The site on the SMODS and SLOG-associating 2TM effector domain-containing protein from Pseudomonadota posed a problem of hydrophobic fit. A binder had to cover a long, mostly nonpolar helical surface on which small residues lay between bulky aromatic rings, with charged groups near one end.

The target sequence was: MDPNTEISNENVRLKRSNKPGGDLHPAISSELFWDEEHRRQSLDVVFKRAEDHALNAINWYLHAKRSKKNCAQFLRIGMIGSSAIAGLLPLLSQIFQNQLSSLSPAWTTVALGVAGVLMAIDKFFGCSNAWMRFIAAEHRIRQALHEFQMDYDIEQSKWMDNLPSSEQAQAMLSRCKAFISQVDTLILQETNEWLVEFQNAIKQKDKPAQAKPILPQ

The starting design, a 66-residue minibinder with two helices, was: SNEIVEEFEKGRRLMKRTVKFLKKFAEKNFSGKELKILQKILDALDEVIDEYFDDYMEKYDEVMNQ

All structures and effects on binding were computed rather than measured. Each variant was built on and compared with the template, meaning the best design up to that point.

The substitution F30M altered a binder loop residue that rested against target A106 and W107. It was predicted to leave binding about the same and was not kept. Methionine touched the same residues despite a shift in pose, suggesting that a flexible nonpolar chain could stand in for the ring.

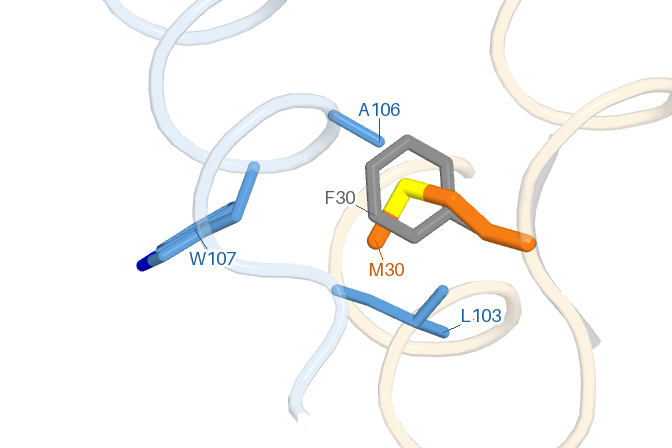
F30M near target A106 and W107, with the old binder laid onto the new pose (old side chain gray, new orange, target residues blue). Only one of the repeated predictions is pictured each time, with dashes for its possible hydrogen bonds; some don't hold up in repeat predictions, and the text doesn't count them.

Q66V changed the binder's C-terminal residue, which had no stable contact with the target. Predicted binding was essentially unchanged, and the template stayed. Valine found no partner either, which probably explained the indifference.

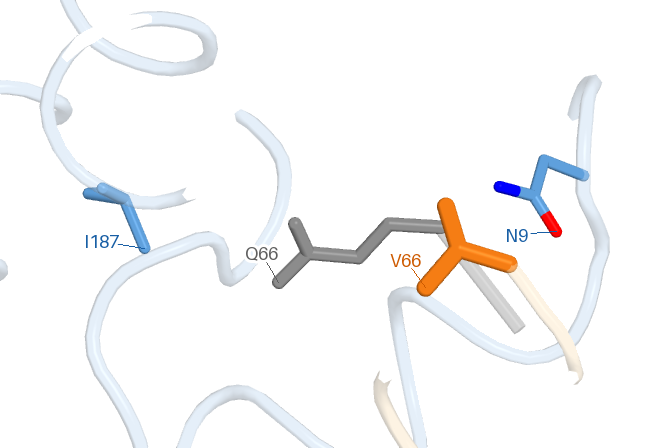
Q66V, shown with target N9 and I187.

K59E and E62M lay in binder helix 2, where K59 formed a salt bridge with target E190 and E62 had no regular partner. The pair had little predicted effect and was set aside. E59 lay against target W194, while M62 grazed target K19 and G22. Either the salt bridge mattered little here or the new packing offset its loss.

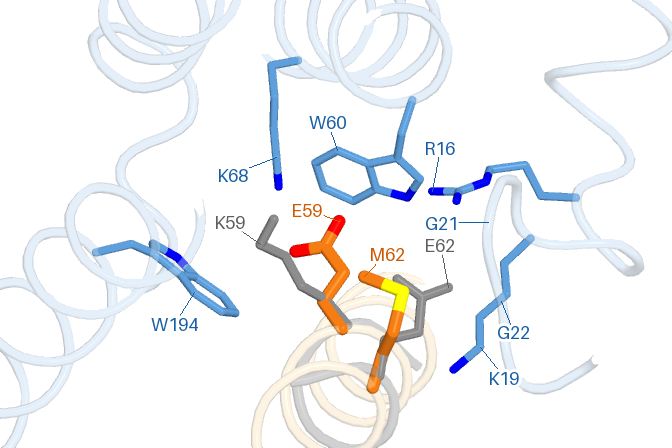
K59E and E62M with target K19, G22 and W194.

D46A, Y56E and K59R were combined in the same helix. D46 had no lasting contact, and K59 paired with target E190. Y56 touched target F125, W194 and F198, hydrogen bonding to W194 and the F125 backbone. This variant was predicted to improve binding greatly and became the template. A46 remained free, and E56 kept the tyrosine's contacts except the backbone bond. R59 retained the salt bridge, hydrogen bonded to target T191 and met target N18 and W194, despite the nearby positive charge of target R133. Binder Y60 also reached target F198. Arginine's broad guanidinium group can combine charge pairing, hydrogen bonding and packing, a plausible benefit, although no substitution was tested alone.

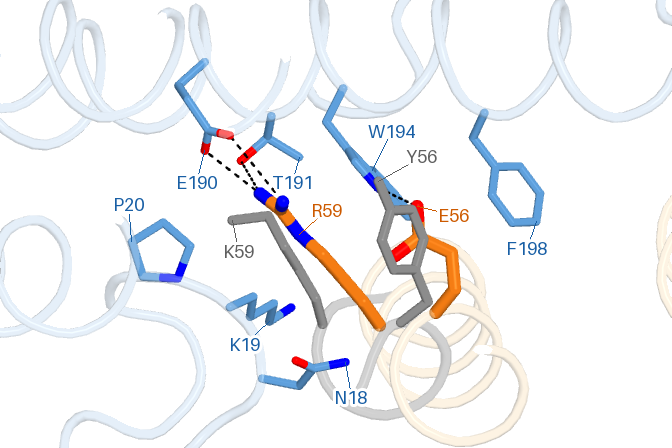
K59R and Y56E with target E190, T191, W194 and F198.

F25E replaced a helix 1 ring that covered target A106, T109 and V110, while Q66D changed a terminus that now brushed target K19 and L215. Together they were predicted to impair binding and were dropped. Neither acidic residue held a contact. The likelier cost was exchanging a ring for a carboxylate beside a largely nonpolar patch.

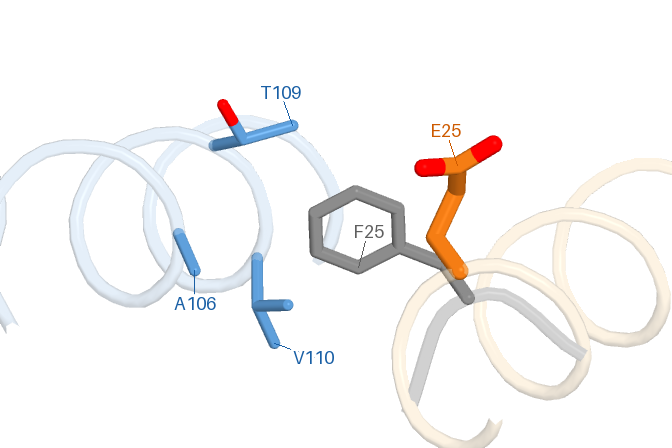
F25E with target A106, T109 and V110.

E56P, E62D and V63L altered helix 2, where E56 engaged target F125, W194 and F198, E62 touched target K19, and V63 met target T191 and W194. A severe impairment was predicted, so the template was retained. The variant could not be placed reliably on the target. Proline, which lacks a backbone hydrogen bond donor, may have disrupted the helix, but its effect was not isolated.

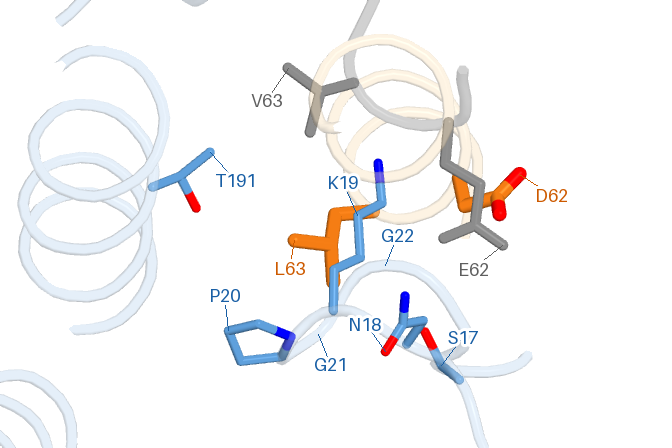
V63L and E62D near target K19 and T191, with the variant laid onto the template's pose.

L22Y, F30M and R59M spanned the interface. L22 in helix 1 sat over target G113, F30 adjoined target A106 and W107, and R59 engaged the region around target E190. The combination was predicted to impair binding sharply and was discarded. Y22 added target T109 and M30 added target S104, while M59 touched target W60 and W194 without arginine's polar bonds. Losing those bonds, or fitting a larger ring against the target helix, may have outweighed the added packing.

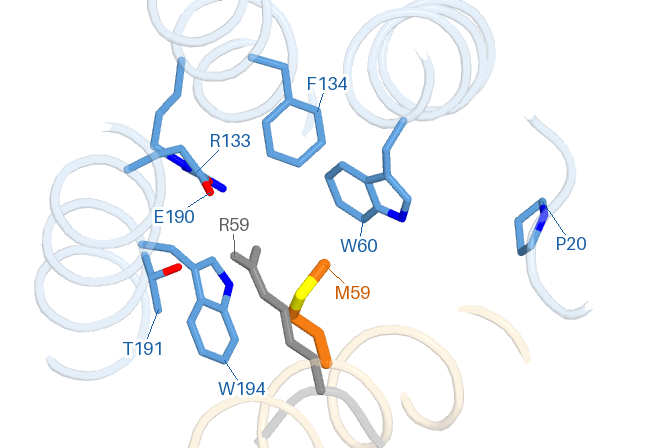
R59M with target W60, E190, T191 and W194.

F8M was combined with R59K and V63E. F8 in helix 1 had nestled among target F124, F125, F198 and I202, while R59 and V63 shared target T191 and W194. Predicted binding fell steeply, and the variant was not adopted. No dependable pose emerged to explain this, although removing a ring from an aromatic cluster and charging a packing position were both plausible costs.

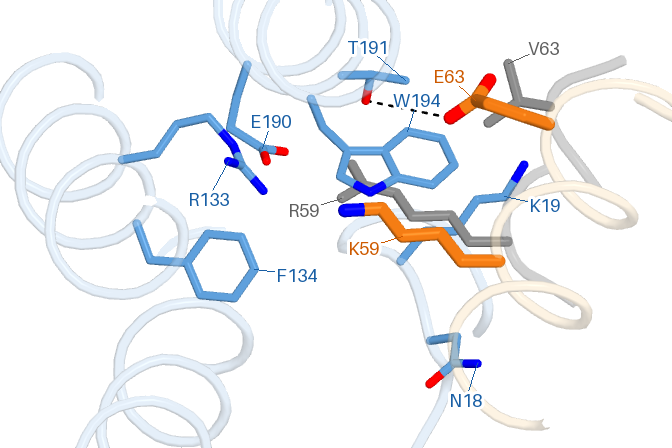
R59K and V63E with target E190, T191 and W194.

F30L, D55G and R59K changed the loop contact with target A106 and W107, a helix 2 residue that skimmed target N18, and the arginine paired with target E190. They were predicted to impair binding heavily and were rejected. The binding geometry was uncertain. Glycine may have loosened the helix, and lysine may have reproduced arginine's bonding poorly.

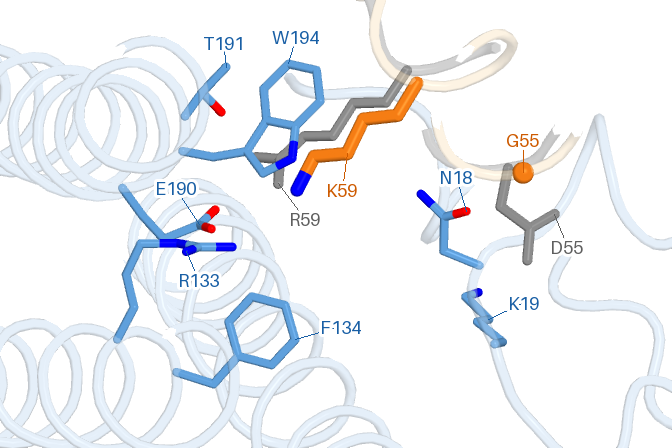
R59K and D55G with target N18, E190 and T191.

F53K, R59A and M64W fell in helix 2. F53 had leaned on target F124 and F125, R59 had bridged to target E190, and M64 had only grazed target I214. The variant was predicted to impair binding, leaving the template in place. K53 and W64 made no stable contact, and A59 touched target K19. The pose shifted, with binder Y52 leaving target C71 and I121 and, along with binder D54, bonding to target K68. These new bonds apparently did not repay the lost interactions.

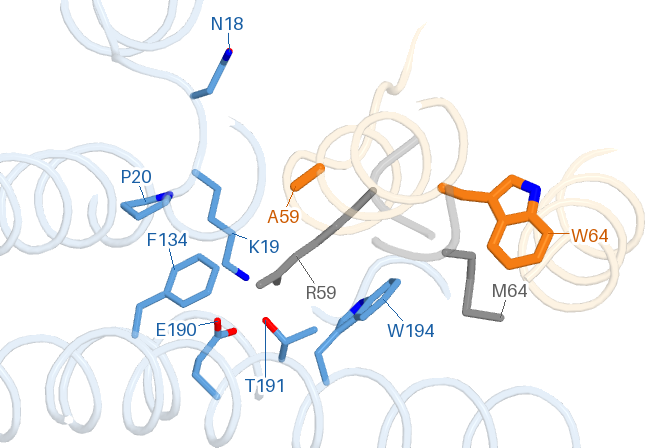
R59A and M64W with target K19, E190 and W194.

G11H added a side chain at a helix 1 position with no steady partner, and F30M replaced the ring beside target A106 and W107. The pair was predicted to improve binding, and both were carried forward. H11 reached target F124, I202 and K205, while M30 preserved the loop contacts. Because F30M alone had been neutral in the starting design, histidine filling unused space was the likelier cause.

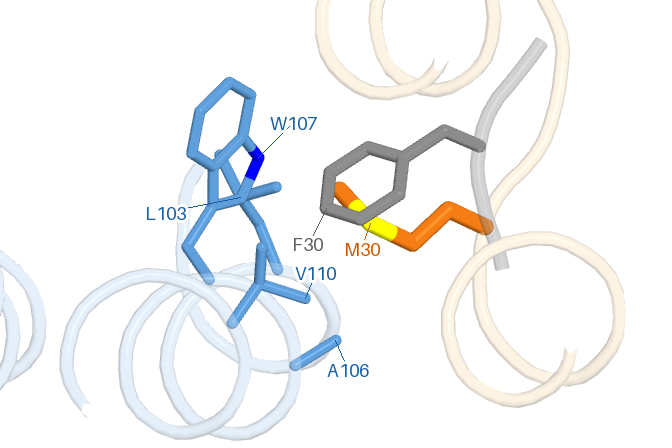
F30M with target A106, W107 and V110.

I4D placed an acid near the start of helix 1, where isoleucine had touched target F198. This single substitution improved predicted binding and entered the template. D4 hydrogen bonded to target Q199 and lay against target I202. A short polar group seemed to suit this edge of the interface, where its charge could probably remain hydrated.

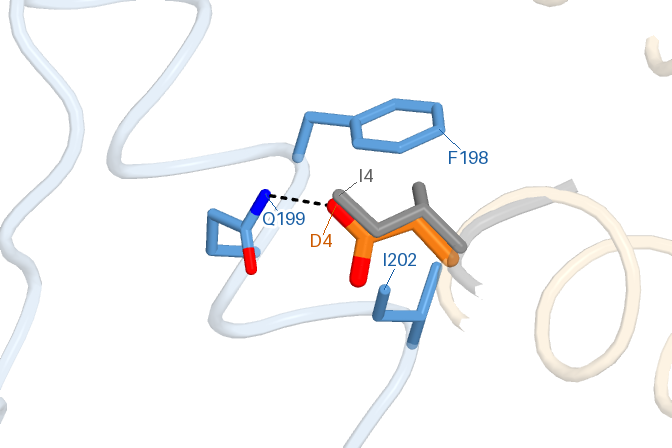
I4D with target F198, Q199 and I202.

L45W and F53Y enlarged helix 2 residues that contacted target V114, V117 and L118, and target F124 and F125, respectively. They were predicted to impair binding greatly and were not retained. W45 gained target F74 but lost V117, while Y53 kept its partners. In helix 1, binder H11, M15 and V19 lost contact with target I202, F124 and V117, respectively. The bulky indole may have disturbed the fit of both helices, though a cost from the tyrosine hydroxyl could not be excluded.

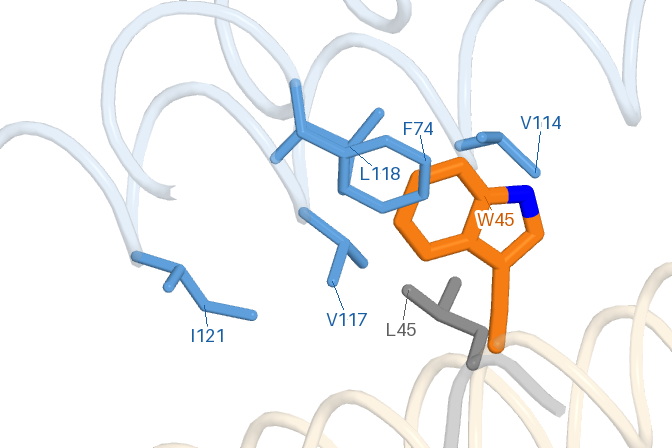
L45W with target F74, V114, V117 and L118.

E34D and Y52L shortened helix 2 side chains. E34 had hydrogen bonded to target W107, and Y52 had spanned target C71, L75, I121 and F125. No appreciable change in binding was predicted, and the template stood. D34 kept the bond, whereas L52 touched only target F125, suggesting that the tyrosine's wider reach was dispensable.

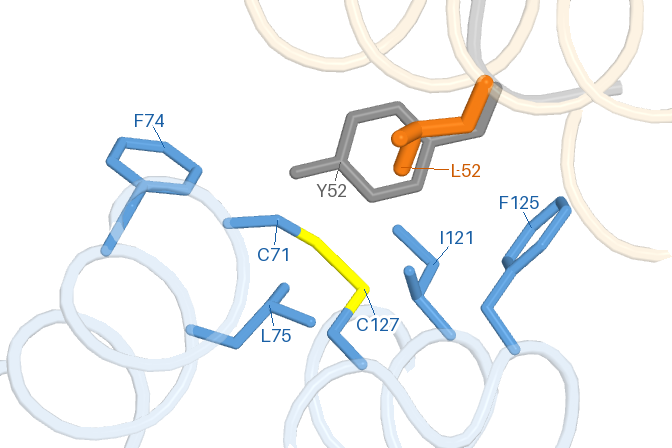
Y52L with target C71, L75, I121 and F125.

Y52L alone removed the same ring from target C71, L75, I121 and F125. It was predicted to be neutral and was not kept. L52 again retained target F125, while binder L22 gained target V114 and binder L45 lost target L118. This repacking may have compensated for the smaller side chain.

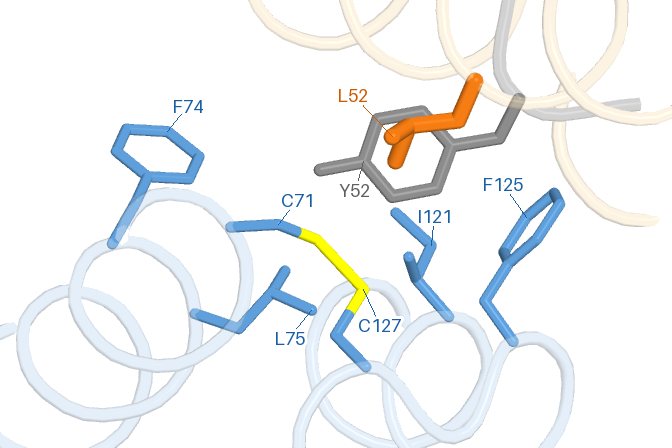
Y52L as a single substitution, with target C71, I121 and F125.

L38A trimmed a helix 2 leucine lying against target W107 and V110. Predicted binding hardly moved, so leucine stayed. A38 still touched target W107, and binder I37 and I41 now met that ring too, possibly making up for the lost bulk.

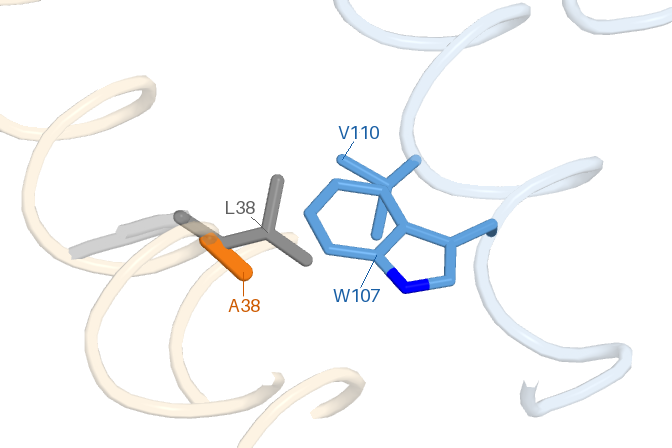
L38A with target W107 and V110.

E34D alone shortened the acid that lay against target W107 and hydrogen bonded to it. It was predicted neither to improve nor to impair binding appreciably and was not adopted. D34 preserved both interactions, so either chain length appeared able to reach the indole.

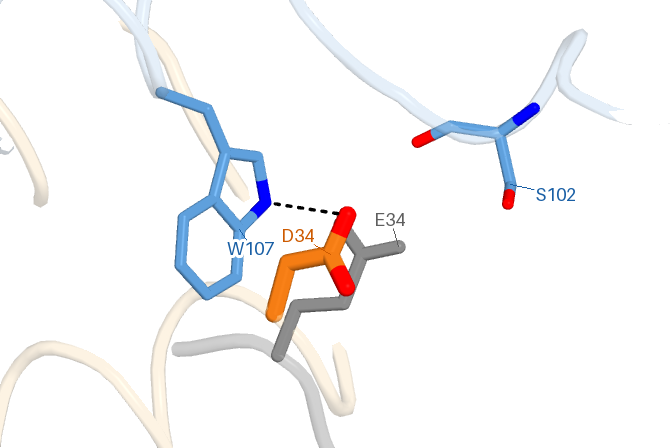
E34D with target S102 and W107.

The best design carried I4D, G11H, F30M, D46A, Y56E and K59R. It had a confidently modelled interface and was predicted to bind far better than the starting design.

Its sequence was: SNEDVEEFEKHRRLMKRTVKFLKKFAEKNMSGKELKILQKILDALAEVIDEYFDDEMERYDEVMNQ

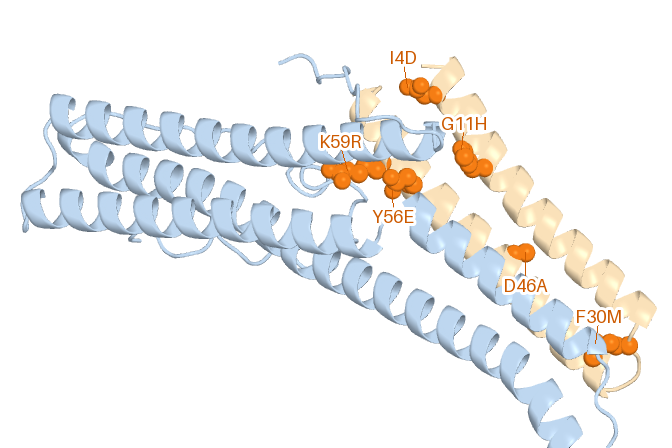
The final complex, with the target pale blue, the binder pale orange and side chains that differ from the start as orange spheres.

Overall, the predictions favored a nonpolar binding face with well-placed polar groups at its margins. Binder F8, F25 and F53 were best left aromatic, although each was replaced only alongside other substitutions. Binder M15, V19, L22, L45 and I49 covered the target helix from G113 to I121 with medium-sized nonpolar side chains. At the margins, the favored design placed an aspartate at position 4 beside target Q199, a histidine at 11 against target F124 and I202, and a glutamate at 56 and an arginine at 59 around target E190, T191 and W194. Binder positions 30, 38 and 52 tolerated smaller nonpolar residues, and 34 accepted either acid. The changes to avoid, all inferred from combined substitutions, were charge at binder positions 25, 53 or 63, large rings at 22 or 45, proline or glycine within helix 2, and replacement of R59.